Interviewer: Which surface of the target does this nanobody cover?

Designer: The target is Protein Veg from Bacillota, and the site spans helices, neighboring strands and a loop. Every complex we discuss is a computed model, so every binding outcome is a prediction rather than a measurement.

Interviewer: The target sequence is: MATENTLLKIKKSIEPYVGKRVKIKANRGRKKIFEQEGILEKVYPSIFVVRVEEAPDSIRRISYSYSDILTETVQLMPCPKEKSAN

The starting nanobody is: QLQLQESGPGLVKPSETLSLTCTVSGGSISIFGYYWGWIRQPPGKGLEWIGHILLYEPPDYNPSLENRVTISVDTSKNQFSLKLSSVTAADTAVYYCARRNAARSNPLDLDVRGQGTLVTVSS

Numbering is sequential along each chain, with no antibody scheme. Each variant is compared with the parent, the best design so far. What does N101Y do in the binder's CDR3?

Designer: The starting design has no reliable placement, so Asn101's partners are unknown. The variant is less likely to bind, by the model. Its placement is also uncertain, leaving the loss unexplained.

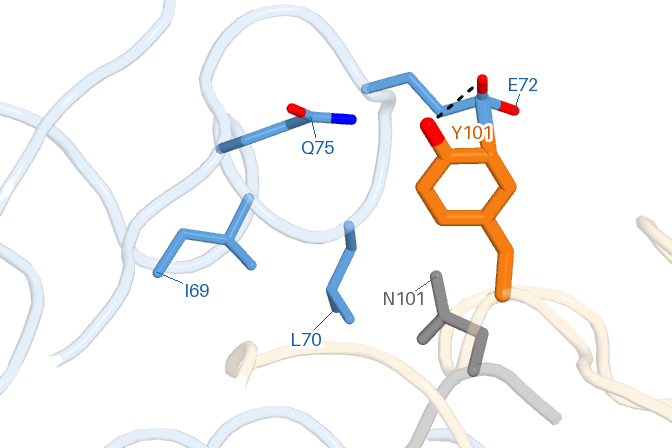
N101Y near target Ile69, Leu70, Glu72 and Gln75, with the old side chain gray, the new one orange and target residues blue. Here and below, any dashes link polar atoms that lie close in one sampled model; the description keeps to bonds found in a majority of the models.

Interviewer: And A103Y, in the same loop?

Designer: Ala103's contacts are likewise unknown. This variant underperforms in silico, and there is no dependable complex to show why.

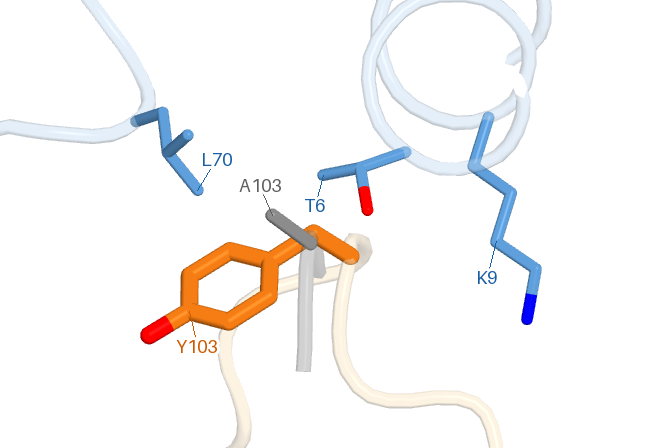
A103Y with target Thr6, Lys9 and Leu70.

Interviewer: What about F32M in CDR1?

Designer: Phe32 has no assignable partners in this parent. Predicted binding is about unchanged with methionine, another sizable hydrophobic residue, and the docking stays unresolved.

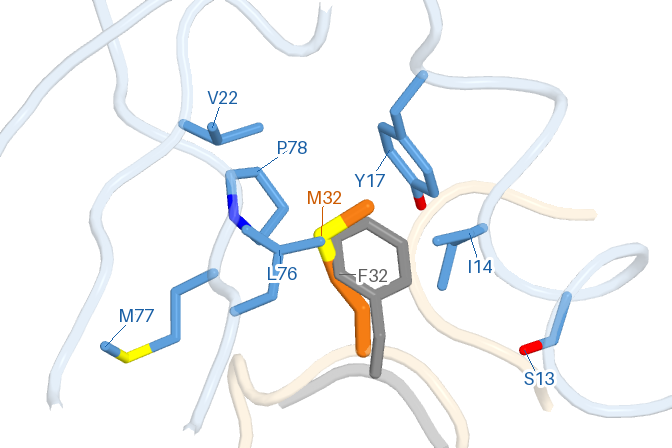
F32M with target Ile14, Tyr17, Leu76 and Pro78.

Interviewer: How does Y56L fare in CDR2?

Designer: Tyr56 cannot be placed with confidence either. The variant performs much like the parent in silico. Leucine rests against target Tyr17, but that contact brings no evident advantage.

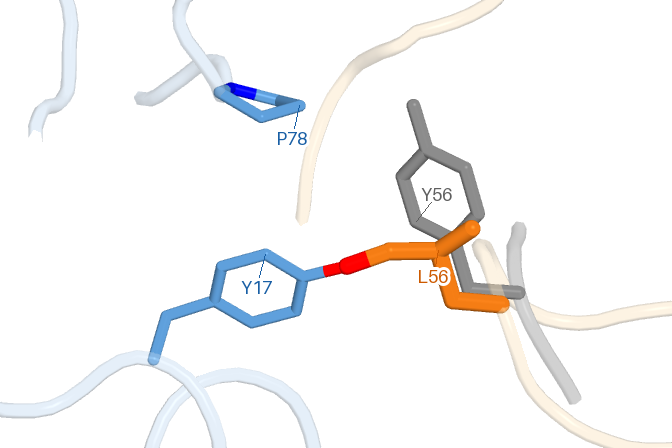
Y56L with target Tyr17 and Pro78.

Interviewer: Back in CDR1, what happens with I31T?

Designer: What Ile31 touches is uncertain. The variant is predicted to bind more tightly and becomes the parent. The model now settles on an arrangement, with Thr31 against target Gln75, though that contact alone does not explain the gain.

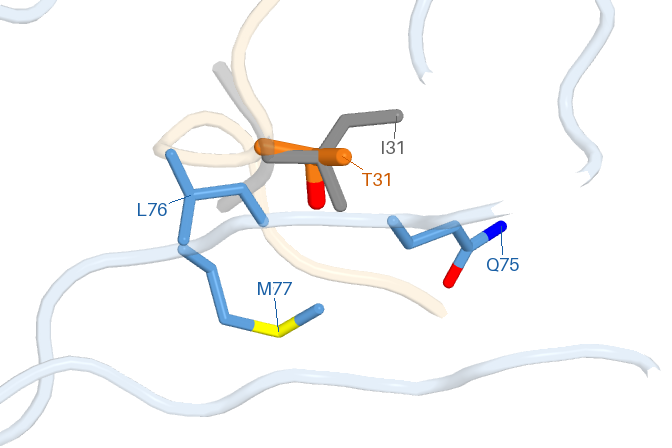
I31T with target Gln75, Leu76 and Met77.

Interviewer: And L54V in CDR2?

Designer: Leu54 lies against Lys9 and Ser13 on a target helix. With valine, the design is far less likely to bind, by the model. It loses its defined placement, perhaps because the shorter side chain cannot reach the helix as well.

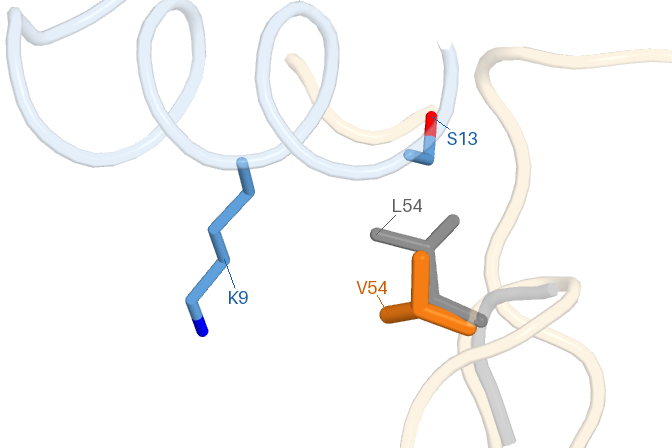
L54V with target Lys9 and Ser13.

Interviewer: What about L55F next door?

Designer: Leu55 only grazes target Ser13. The variant underperforms badly in silico and cannot be reliably positioned. A rigid ring may crowd the loop, but the contacts do not establish that.

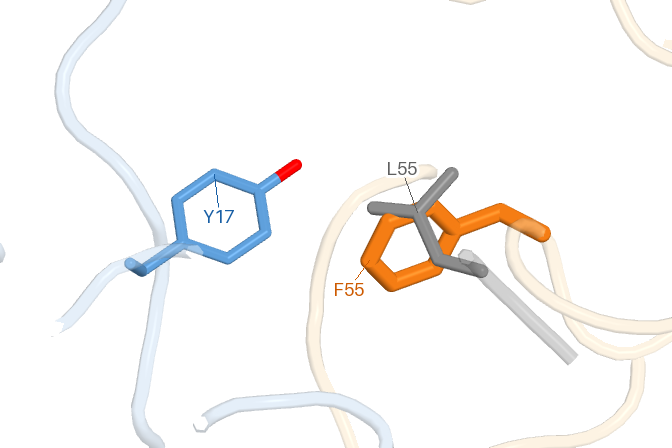
L55F with target Tyr17.

Interviewer: How does T31V compare?

Designer: Thr31 leans on target Gln75. The variant is predicted to bind more weakly, so threonine stays. Valine, which has a methyl in place of the hydroxyl, contacts target Met77 instead. That exchange of partners may be unfavorable for so short a side chain.

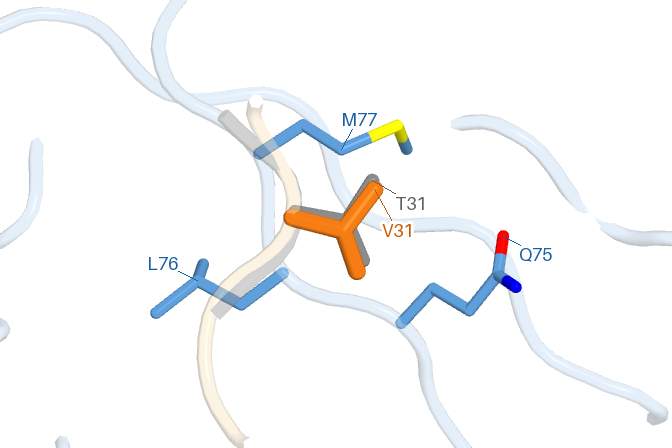
T31V with target Gln75, Leu76 and Met77.

Interviewer: What does D60E do in CDR2?

Designer: Asp60 makes no consistent contact with the target. The variant is more likely to bind, by the model, and Glu60 is carried forward. It forms a salt bridge with target Lys9, probably because the extra methylene brings its charge within reach. Meanwhile, binder Arg99 loses its salt bridge to target Glu72.

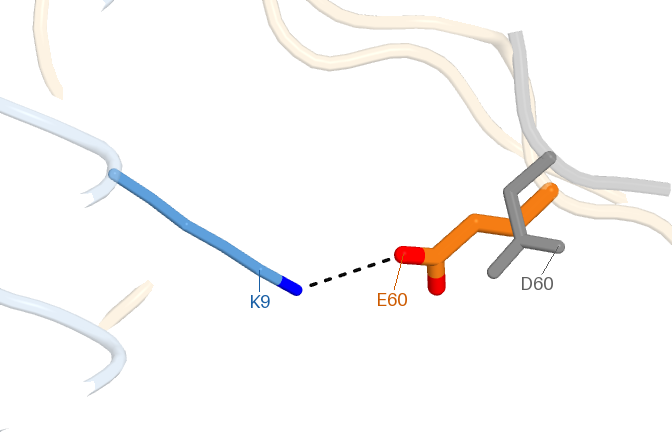
D60E with target Lys9.

Interviewer: And S30Y in CDR1?

Designer: Ser30 sits against target Pro78. Predicted binding is much weaker with tyrosine. The ring still meets Pro78, binder Thr31 gains contact with target Met77, and binder Arg99 regains its bridge to target Glu72. These contacts do not account for the loss, though the position may tolerate bulk poorly.

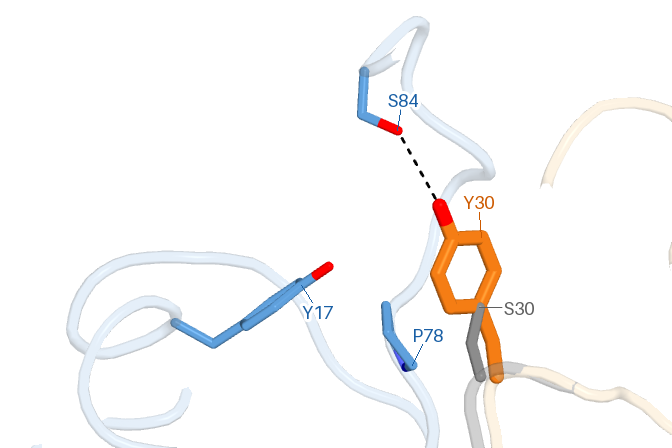
S30Y with target Tyr17, Pro78 and Ser84.

Interviewer: What comes of Y56R?

Designer: Tyr56 now lies along target Ser13, Pro16 and Tyr17, and hydrogen bonds to Tyr17. The model finds the variant about as likely to bind, so the parent stands. Arginine keeps those neighbors without the hydrogen bond, suggesting that its long chain can stand in for the ring.

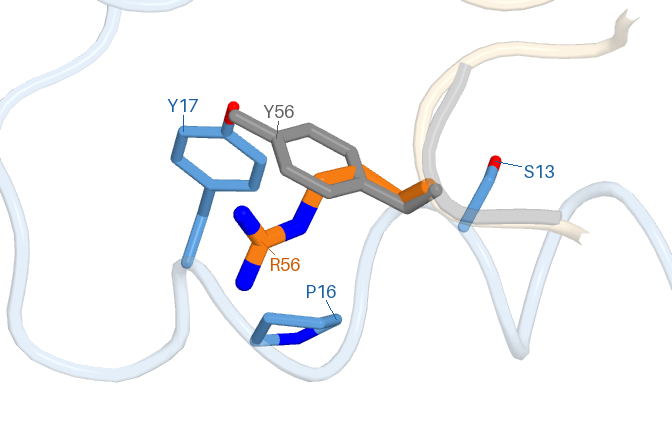
Y56R with target Ser13, Pro16 and Tyr17.

Interviewer: How about S30I?

Designer: Ser30's partner is again target Pro78. This variant greatly underperforms in silico, and its placement becomes uncertain. Together with the tyrosine result, that suggests a preference for something small or polar here.

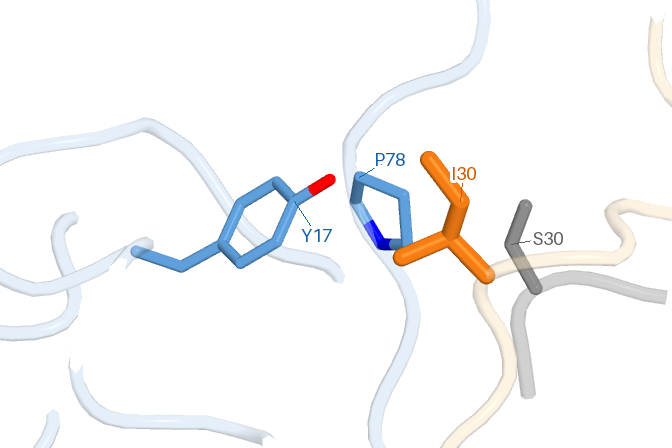
S30I with target Tyr17 and Pro78.

Interviewer: And E57D in CDR2?

Designer: Glu57 brushes target Lys9, Lys12 and Ser13. Predicted binding hardly moves, and glutamate stays. Aspartate skims Lys9 and Ser13, while binder Tyr56 loses its hydrogen bond to target Tyr17. With such light contact, the acid's length probably matters little.

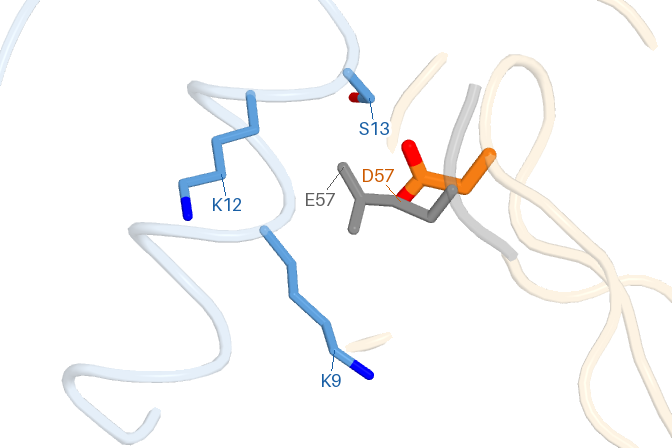
E57D with target Lys9, Lys12 and Ser13.

Interviewer: What happens with A103R in CDR3?

Designer: In this parent, Ala103 touches target Leu70. The variant is predicted to bind more tightly and takes over as parent. Arginine keeps that contact and adds a hydrogen bond to the Leu70 backbone. Since tyrosine underperforms in the starting design, the benefit likely comes from a flexible donor with reach rather than from size alone.

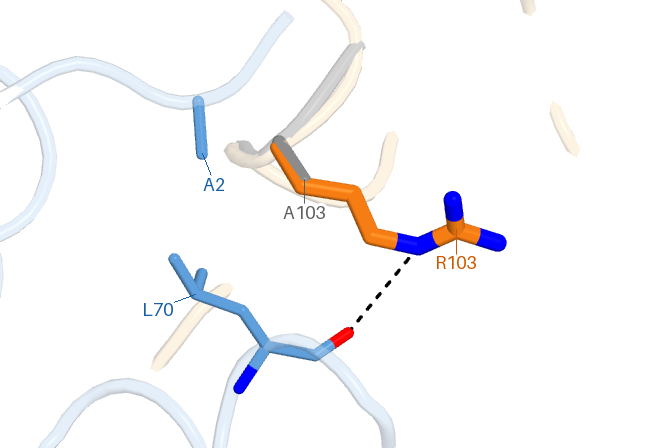
A103R with target Ala2 and Leu70.

Interviewer: What does T31I do in this parent?

Designer: Thr31 now has only glancing contact with target Gln75, Leu76 and Met77. The result is roughly a tie in silico, so threonine remains. Isoleucine nestles against Gln75 and Met77. Threonine's earlier advantage over it apparently depends on the rest of the binder.

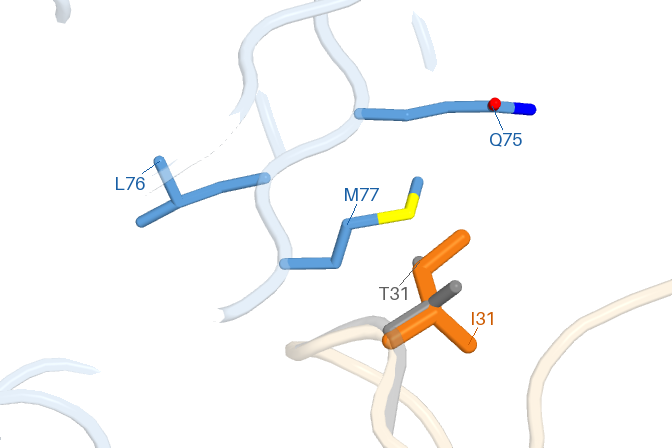
T31I with target Gln75, Leu76 and Met77.

Interviewer: And F32S?

Designer: Phe32 sits between the target's helical Ser13, Ile14 and Tyr17 and its strand residues Leu76, Met77 and Pro78, with a backbone-to-backbone hydrogen bond to Leu76. The variant is far less likely to bind, by the model, and no trustworthy arrangement emerges. Serine probably leaves empty a hydrophobic space that phenylalanine or methionine can fill.

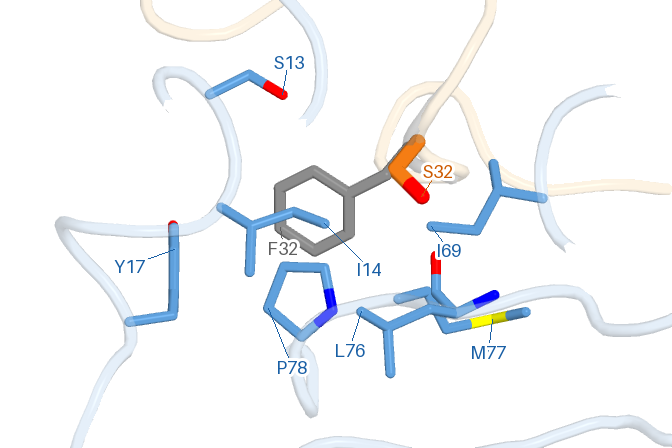
F32S laid onto the parent's pose, with target Ile14, Tyr17, Leu76 and Pro78.

Interviewer: How does L54Q fare?

Designer: Leu54 presses against target Lys9, Ile10 and Ser13. The variant is predicted to bind much more weakly. Glutamine makes only faint contact with Lys9 and Ile10. Given the valine result, this position seems to need both reach and hydrophobicity.

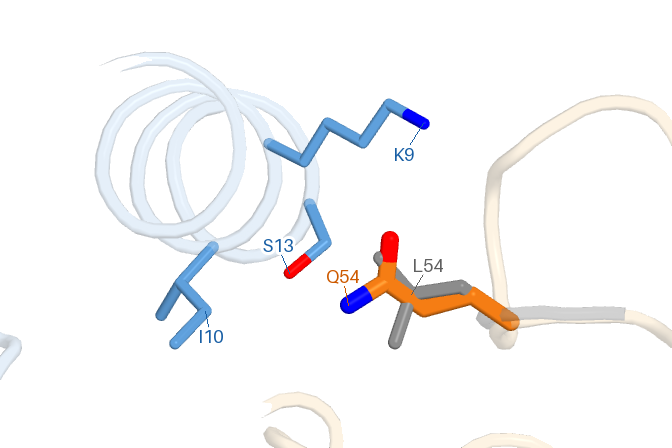
L54Q with target Lys9, Ile10 and Ser13.

Interviewer: What about T31W?

Designer: Thr31 just reaches target Gln75, Leu76 and Met77. The variant outperforms the parent in silico and replaces it. Tryptophan lies against those residues and extends to target Lys23 and Lys25, so its broad ring likely helps by covering strand surface that smaller residues miss. Binder Ser30 shifts from target Pro78 to Met77, and binder Tyr56 loses its hydrogen bond to target Tyr17.

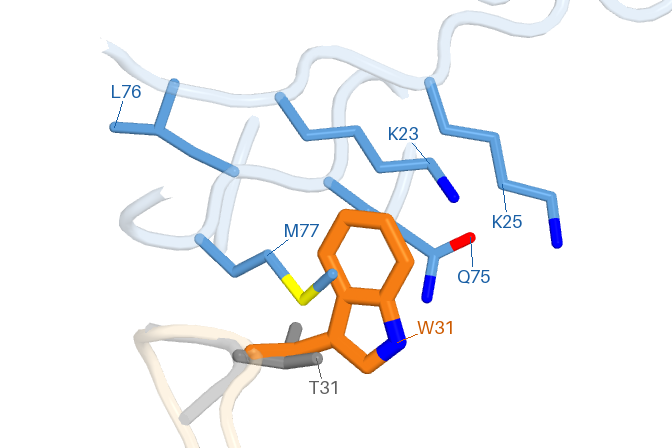
T31W with target Lys23, Lys25, Gln75, Leu76 and Met77.

Interviewer: Which design ranks highest overall?

Designer: The one carrying I31W, D60E and A103R relative to the start: QLQLQESGPGLVKPSETLSLTCTVSGGSISWFGYYWGWIRQPPGKGLEWIGHILLYEPPEYNPSLENRVTISVDTSKNQFSLKLSSVTAADTAVYYCARRNARRSNPLDLDVRGQGTLVTVSS

By the model, it is far more likely to bind than the starting design, and its interface is predicted with confidence.

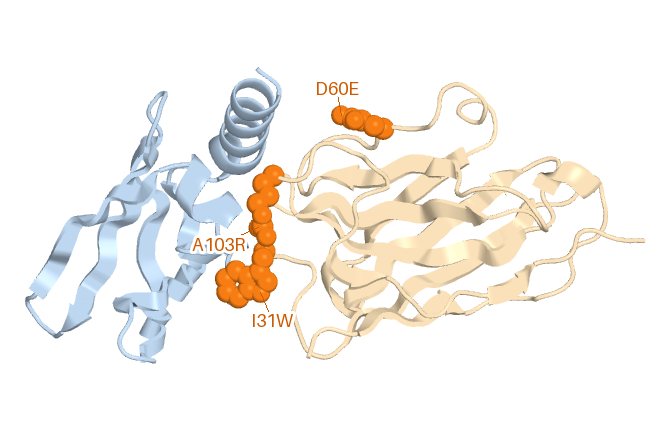
The whole final complex, with the target pale blue, the binder pale orange and side chains that differ from the start as orange spheres.

Interviewer: So what does this target want from a binder?

Designer: The predictions favor a hydrophobic center, with binder Phe32 between helix and strand, Trp31 spread across the strands, and Leu54 against the helix. Around it, they favor polar side chains long enough to reach their partners: Glu60 for target Lys9, and Arg103 for the backbone of target Leu70. Binder Asn101 also hydrogen bonds to that backbone, and binder Tyr34 to target Glu72, although no variant tests Tyr34. Binder positions 56 and 57 appear more forgiving.

The substitutions to avoid, by the model, are serine at 32, a shorter or polar residue at 54, bulk at 30, valine at 31, phenylalanine at 55, and tyrosine at 101 or 103.